# Reading an antibody interface on a DNA modification methylase

Let us start with the surface the antibody covered. On this target, a DNA modification methylase from Micrococcaceae or possibly one domain of it, that surface consisted mostly of loops, with a short helical turn leading into the end of the chain.

The target sequence: MLAACSGAPEEDTYAIANGVNAEVGGIEVRSLLVVSAAESEPGRVLGTLFNRSQEPVEVTIADPDDKVSVAVKGDSSHEFDTNPAILESVEDIPGSRVTLTISAGPDSQELQVPVLDGTLEAYRPYLPLR

The starting antibody Fv: VH: QVQLQESGPGLVKPSETLSLTCTVSGFSVSDYDWHWVRQAPGKGLEWLGVIYRGGSTAYNTPFTSRLTISVDTSKNQFSLKLSSVTAADTAVYYCARTDDETFDHWGQGTLVTVSS VL: EIVLTQSPDFQSVTPKEKVTITCRASQSDSNFLHWYQQKPDQSPKLLIKHADQSVSGIPSRFSGSGSGTDFTLTINSLEAEDAATYYCQQTVQLLLTFGQGTKLEIK

Computed backbone of the complex, before any changes:
Amino acid sequence: MLAACSGAPEEDTYAIANGVNAEVGGIEVRSLLVVSAAESEPGRVLGTLFNRSQEPVEVTIADPDDKVSVAVKGDSSHEFDTNPAILESVEDIPGSRVTLTISAGPDSQELQVPVLDGTLEAYRPYLPLR
Amino acid sequence: QVQLQESGPGLVKPSETLSLTCTVSGFSVSDYDWHWVRQAPGKGLEWLGVIYRGGSTAYNTPFTSRLTISVDTSKNQFSLKLSSVTAADTAVYYCARTDDETFDHWGQGTLVTVSS
Amino acid sequence: EIVLTQSPDFQSVTPKEKVTITCRASQSDSNFLHWYQQKPDQSPKLLIKHADQSVSGIPSRFSGSGSGTDFTLTINSLEAEDAATYYCQQTVQLLLTFGQGTKLEIK
């Protein structure tokens, strides 16, 4: 009988699933997010990069003022949750989106990445430290 | 050269507010993020909180209802207020700066005793 | 919260010996773990950053290693001036946390 509406509950472990997914060159970007406390403060990148190619790839995540770079080995992944990457100043307020340019070798793409409010208890562990 | 110096009363009565100031020289308080760390006698280091250069704060969980960290740019200082103190708040209090994710400069520390 | 557990809590050591102090994190940490030295009645001093990176002005006898959950501070040839308490500290996430400390004393 009823297609029970799945009514799936909100789960803390799935907060990252609401981030942005994309593919840039040989890199799959999953659940990309930024956590910041306020406009023009540092932002911490969350999410995962998967390198589907066989060669190491340097991935750059940039806003107009700053960038972070990570080398991802062939056929492996990089998790930002355990490897802090900090953008120096994120102009966009929490609750909005920041435009980030993701580059992987010669390929690049602009993404509108959610900015989460790091003053909220659930996101406070991810407030940046410079 | 960067120097940090804590100042404030060394004795505070229970239930009152502990108030400390860290005076920064050599750099502008507006250019870095600033922390308070304390150490109860004979115990380890306990991080209390940070004030970011933009004015946002983050506090260690036990202190969220009692702790206020603020900055005064005109005096190049930042401060700590800890309300409703008990004997458990007796400690040496350090102000500190982070750079490259590490505490690279610390004040000399000031002992605050909470006693009747 | 990430708990850092140091071992041992206390060690009495002889000069010129090699000393190893360990720090175990309750959650994975790639290399965002740092070491501090605190001599009696002094403020802490940064010794090693990012698990294994040297700090200017720190004697070369101090070295660090590890990643993930297990980290080690090594003093290759202990000097009498190294009598102090040593703390590990993580910066993977707030709340920032320190290990409980390891006190070294000279025999």

The structures, and the direction of every change in binding, came from computation and were never checked by experiment. I will mark antibody residues VH or VL, numbered sequentially along each chain; residues without a mark belong to the target. Each variant was built on the best design up to that point, the parent sequence, and compared with it.

## Around the target's tail

We begin with VH S56R, whose predicted affinity was about the same as that of the parent sequence. The serine had hydrogen-bonded to Glu41, while the arginine formed a salt bridge with Asp117. One polar contact apparently paid for the other, and the serine stayed.

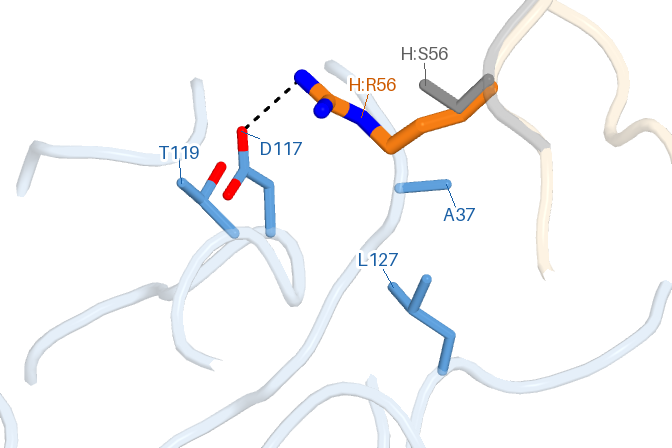
VH S56R near Asp117 and Leu127, with the old binder laid onto the new pose, the old side chain gray, the new one orange and target residues blue. Only one of the repeated predictions is pictured each time, with dashes for its possible hydrogen bonds; the text follows the consensus of the predictions, so the two can differ.

With VL Q93M installed, the antibody was predicted to be a far poorer binder. The glutamine had rested against Pro125, and the variant could not be placed reliably. Methionine is similar in length but has no amide, so polarity may have mattered here.

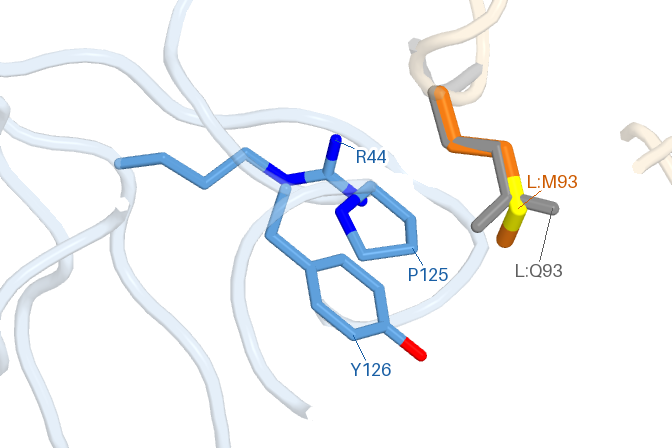
VL Q93M beside Arg44, Pro125 and Tyr126.

The VH H35W edit compromised predicted affinity. The histidine had only grazed Leu129, and tryptophan gave no trustworthy pose. Perhaps the larger ring had too little room.

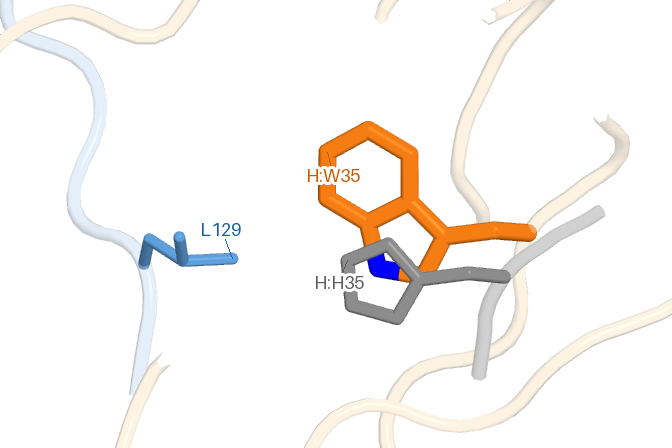
VH H35W next to Leu129.

For VL T91Y, computed affinity was much lower. The threonine had been one of several side chains gathered around Leu129. No dependable pose emerged with tyrosine, so crowding of that leucine is only my inference.

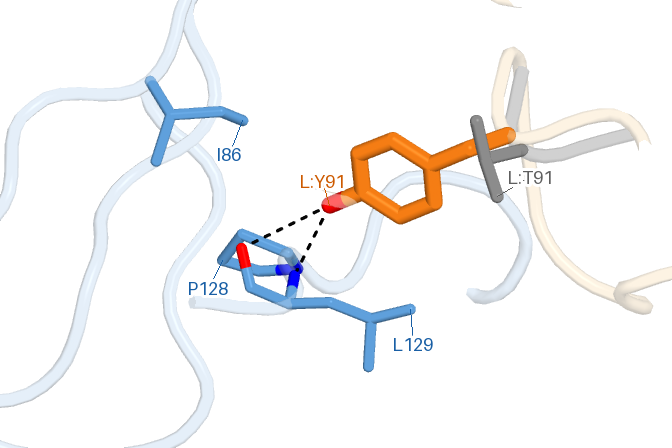
VL T91Y with Ile86, Pro128 and Leu129.

## The Pro84 loop and the flanks of the site

With VH E101Y in place, the model indicated a better binder. The glutamate, in CDR-H3, had scarcely reached Ile86, Leu129 and Arg130, whereas the tyrosine packed against Pro84, Ile86 and Leu129. An aromatic ring plausibly suited this nonpolar patch better than a carboxylate, which is costly to remove from water. This became the parent sequence.

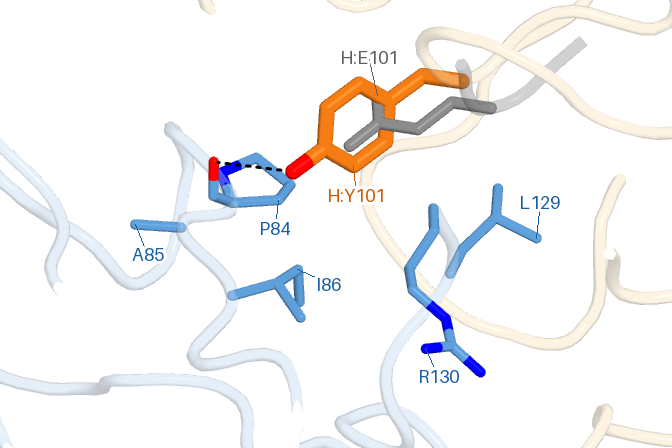
VH E101Y among Pro84, Ile86, Leu129 and Arg130.

The VL F32Y edit weakened predicted binding. Phenylalanine had lain against Asn83 and Pro84. Tyrosine kept Pro84 and hydrogen-bonded to its backbone, but the Asn83 contact went, as did a salt bridge between VH Asp33 and Arg130. The new bond apparently did not cover those losses.

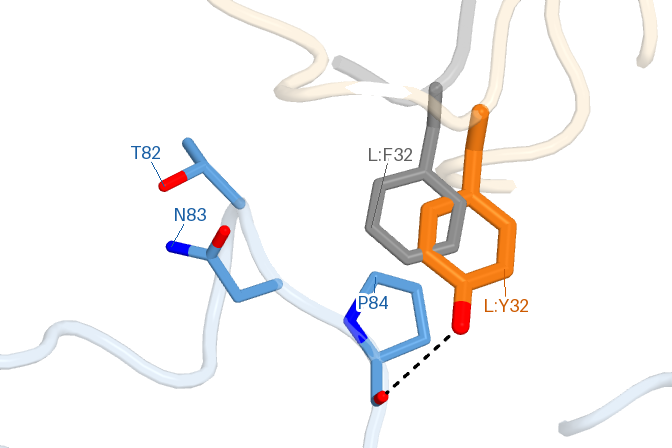
VL F32Y beside Thr82, Asn83 and Pro84.

Modelled affinity for VH G54E/VL S28M fell far below that of the parent sequence. The glycine had brushed Glu41 and the serine Thr82, and the variant had no reliable pose. Repulsion from Glu41 or added bulk could have been responsible, but neither edit was tried alone.

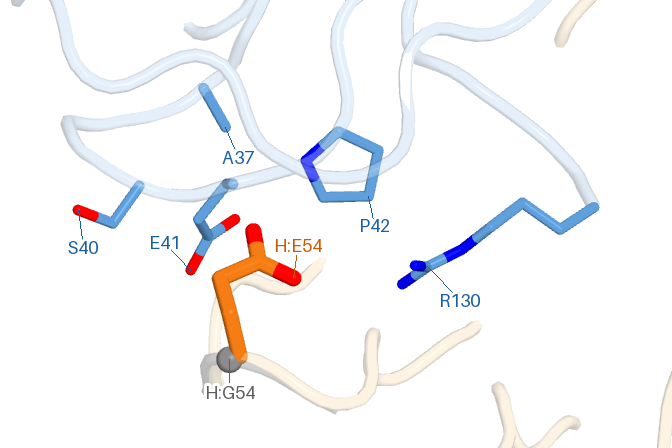
VH G54E near Glu41 and Arg130, with the variant laid onto the earlier pose.

Carrying VH R53Y/VL F32Y, the antibody was expected to bind less well. VH Tyr53 removed a positive charge close to Arg130 and packed against that residue and Glu41, while VL Tyr32 exchanged Asn83 and Pro84 for Ile86. Arg130 gained hydrogen bonds but lost its salt bridge, and VH Tyr52 let go of Pro128. Since VL F32Y had been unfavorable alone, the effect of VH R53Y remained open.

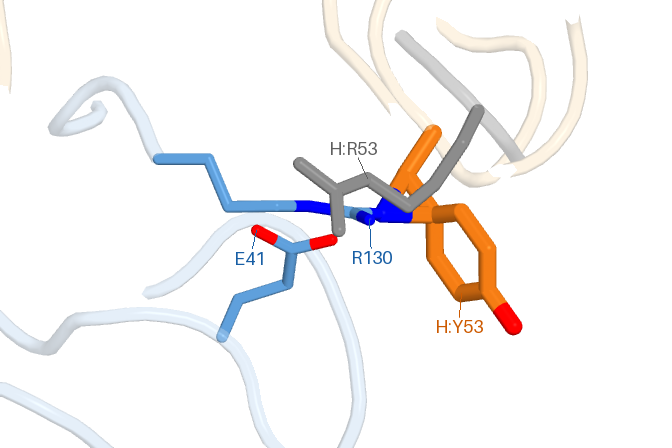
VH R53Y with Glu41 and Arg130, the old binder laid onto the new pose.

The VL V92Q edit reduced computed affinity. Glutamine preserved the valine's backbone hydrogen bond to Arg44 and its contact with Thr82, and also reached Pro84. The contacts did not explain the decline.

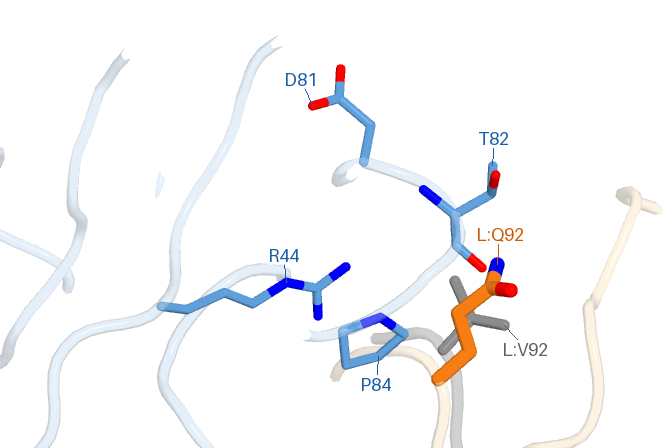
VL V92Q near Arg44, Thr82 and Pro84.

The predicted affinity of VL S30G/F32Y was lower too. Glycine gave up the serine's hydrogen bond to Asn83 and merely skimmed Thr82, while the tyrosine retained only Pro84. Losing hold of Asn83 may have hurt, although the glycine's share could not be separated out.

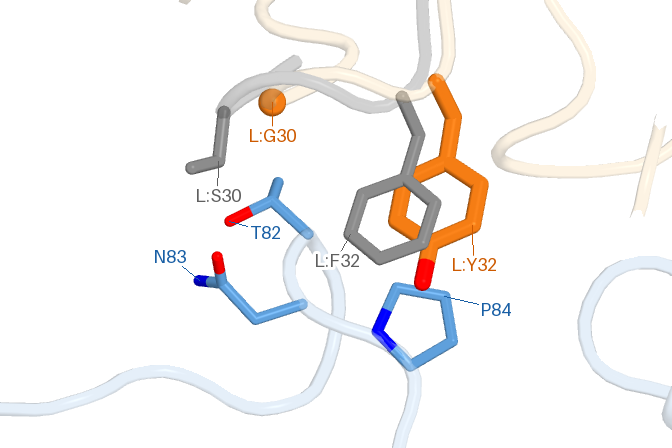
VL S30G/F32Y alongside Thr82, Asn83 and Pro84.

With VH Y52G/VL S30H installed, the prediction was a much weaker binder. The tyrosine had packed against Leu127 and Pro128 and bonded to the Pro128 backbone, and the serine had bonded to Asn83. The variant had no convincing pose. Removing a whole ring was a likely cost, but either edit could have contributed.

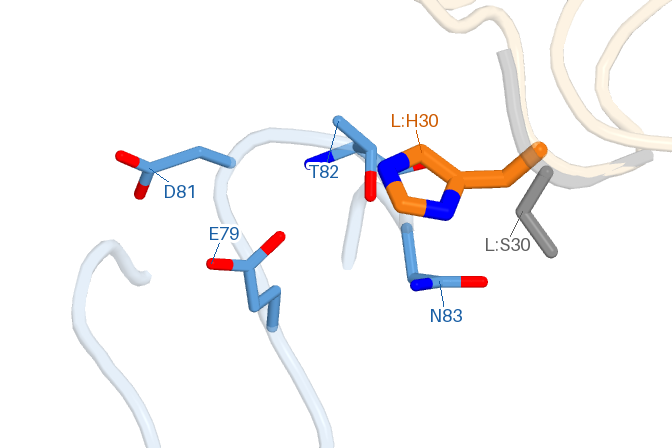
VL S30H near Asp81, Thr82 and Asn83, with the variant laid onto the earlier pose.

## CDR-H3 against Leu129

The VH Y101L edit lowered modelled affinity. Leucine still touched Leu129, and it added packing and a backbone hydrogen bond with Arg130, but it lost Pro84 and Ile86. Taken with the glutamate result, this suggested that the position needed reach as well as a nonpolar surface.

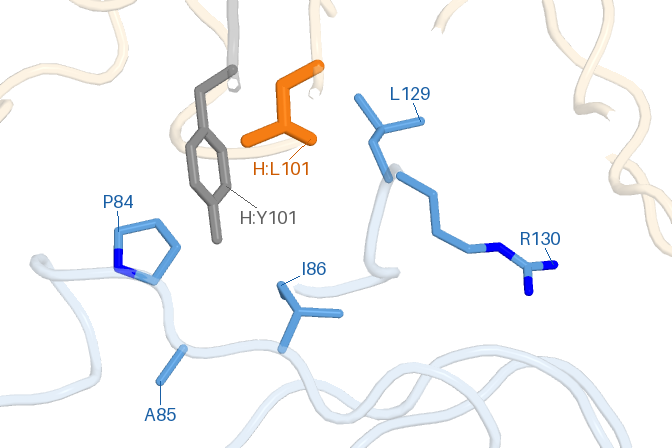
VH Y101L among Pro84, Ile86, Leu129 and Arg130.

For VH T98Y, expected affinity was far lower. The threonine had contacted Leu129; the tyrosine touched both Leu129 and Arg130. Meanwhile Leu129 lost VH Tyr101 and gained VH Tyr52. The large ring probably disturbed the existing fit around the leucine.

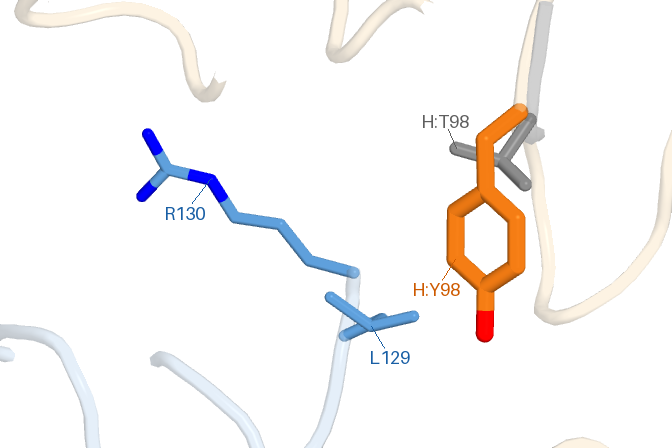
VH T98Y with Leu129 and Arg130, the old binder laid onto the new pose.

## The VL loops and CDR-H2

With VL D29V, the antibody was predicted to bind better. The aspartate had made no steady target contact, and valine only brushed Pro84, but the pose shifted. VH His35 settled against Leu129, VH Asp33 bonded to the Arg130 backbone, and VH Tyr52 left Pro128 to bond with the Leu127 backbone. VH Ser56 lost Glu41. The benefit was probably indirect, perhaps through the shape of CDR-L1, and the edit was carried forward.

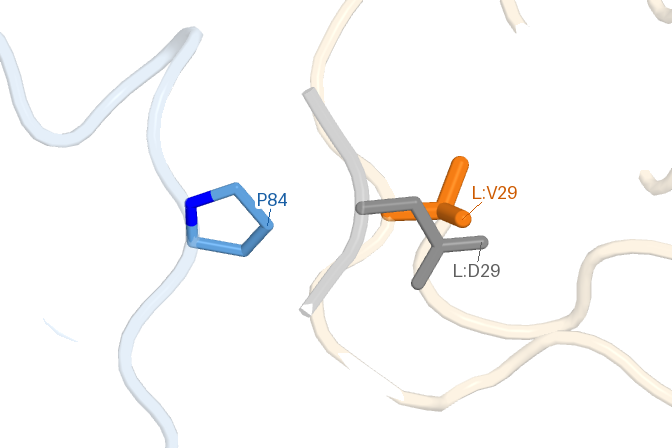
VL D29V near Pro84, with the old binder laid onto the new pose.

The VH R53L/VL T91R pair severely compromised predicted affinity. In the parent sequence, VH Arg53 had formed a salt bridge with Glu41 and a backbone hydrogen bond to Arg130, while VL Thr91 lay against Leu129. The variant could not be positioned with confidence. Losing the bridge, or pushing a long charged side chain toward the leucine, could each have done harm.

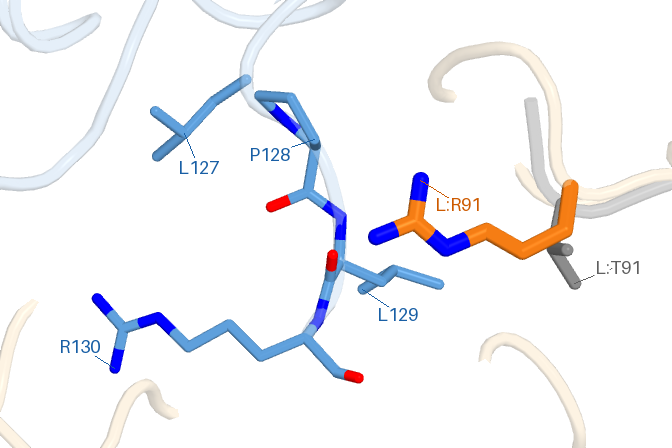
VL T91R near Pro128, Leu129 and Arg130, with the variant laid onto the earlier pose.

Computed affinity for VL S28T was far below that of the parent sequence. Serine had lightly touched Thr82, Asn83 and Pro84, and threonine grazed only Thr82. Across the interface, VH Asp33 and VH Tyr52 lost their bonds to the target backbone, and VH Tyr52 also lost Leu129. One extra methyl group may have nudged the whole arrangement, since the local contacts hardly explained so large a drop.

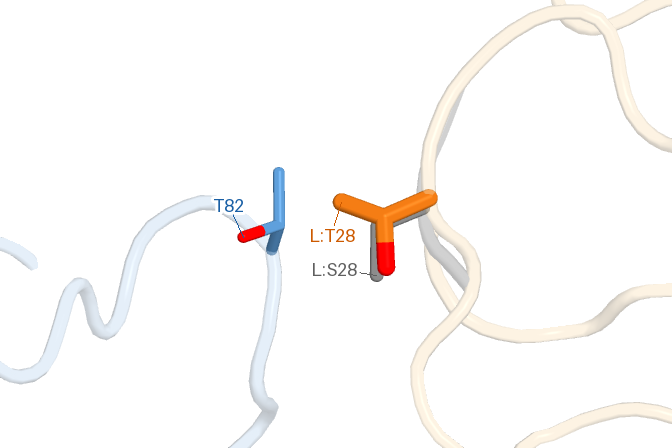
VL S28T beside Thr82, with the old binder laid onto the new pose.

With VH A58V/VL L95P installed, the model gave a better binder. Valine packed against Arg124 as alanine had, and neither residue at VL position 95 steadily touched the target. VL Gln93 gained contact with Pro125, while VH Asp33 lost its bond to the Arg130 backbone. Valine may have filled space better, or proline may have stiffened CDR-L3, but neither could be credited alone. Both were kept.

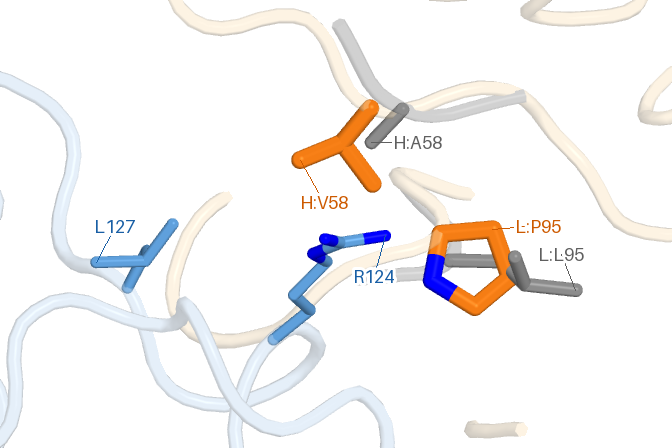
VH A58V/VL L95P with Arg124 and Leu127.

## The interface as a whole

The best design of the series combined VH A58V/E101Y with VL D29V/L95P. It was predicted to bind far better than the starting antibody, and its interface was modelled with confidence.

Its sequence: VH: QVQLQESGPGLVKPSETLSLTCTVSGFSVSDYDWHWVRQAPGKGLEWLGVIYRGGSTVYNTPFTSRLTISVDTSKNQFSLKLSSVTAADTAVYYCARTDDYTFDHWGQGTLVTVSS VL: EIVLTQSPDFQSVTPKEKVTITCRASQSVSNFLHWYQQKPDQSPKLLIKHADQSVSGIPSRFSGSGSGTDFTLTINSLEAEDAATYYCQQTVQLPLTFGQGTKLEIK

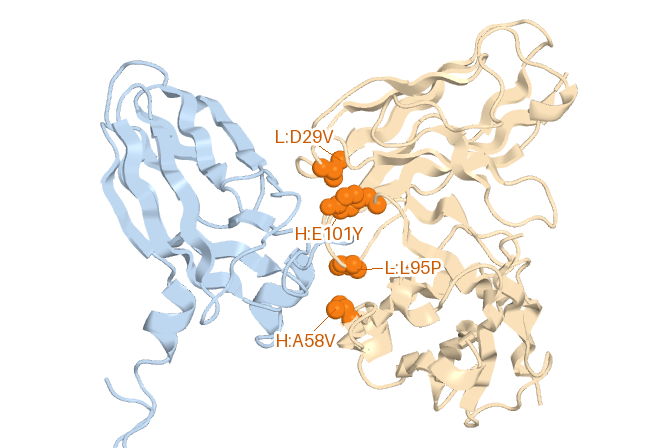
The final complex, with the target pale blue, the antibody pale orange and side chains that differ from the start as orange spheres.

So what did this target want? The predictions favored a close fit around Leu129, supplied by VH His35, VH Tyr52, VH Thr98, VH Tyr101, VL Thr91 and VL Leu96. Tyrosine was preferred to glutamate or leucine at VH position 101, where it ended up against Leu129 and Arg130 and bonded to their backbone. VH Tyr52 and VL Leu94 added hydrogen bonds to the backbone at Leu127 and Pro125.

Around that center, they favored glutamine at VL position 93, which finally bonded to Arg44, and phenylalanine at VL position 32, which finally rested on Ile86. They also preferred serine at VL position 28, valines at VL positions 29 and 92, and VH Val58 together with VL Pro95.

They argued against large aromatics at VH positions 35 and 98 and VL position 91, and against assuming that an extra methyl or hydroxyl in CDR-L1 would be harmless.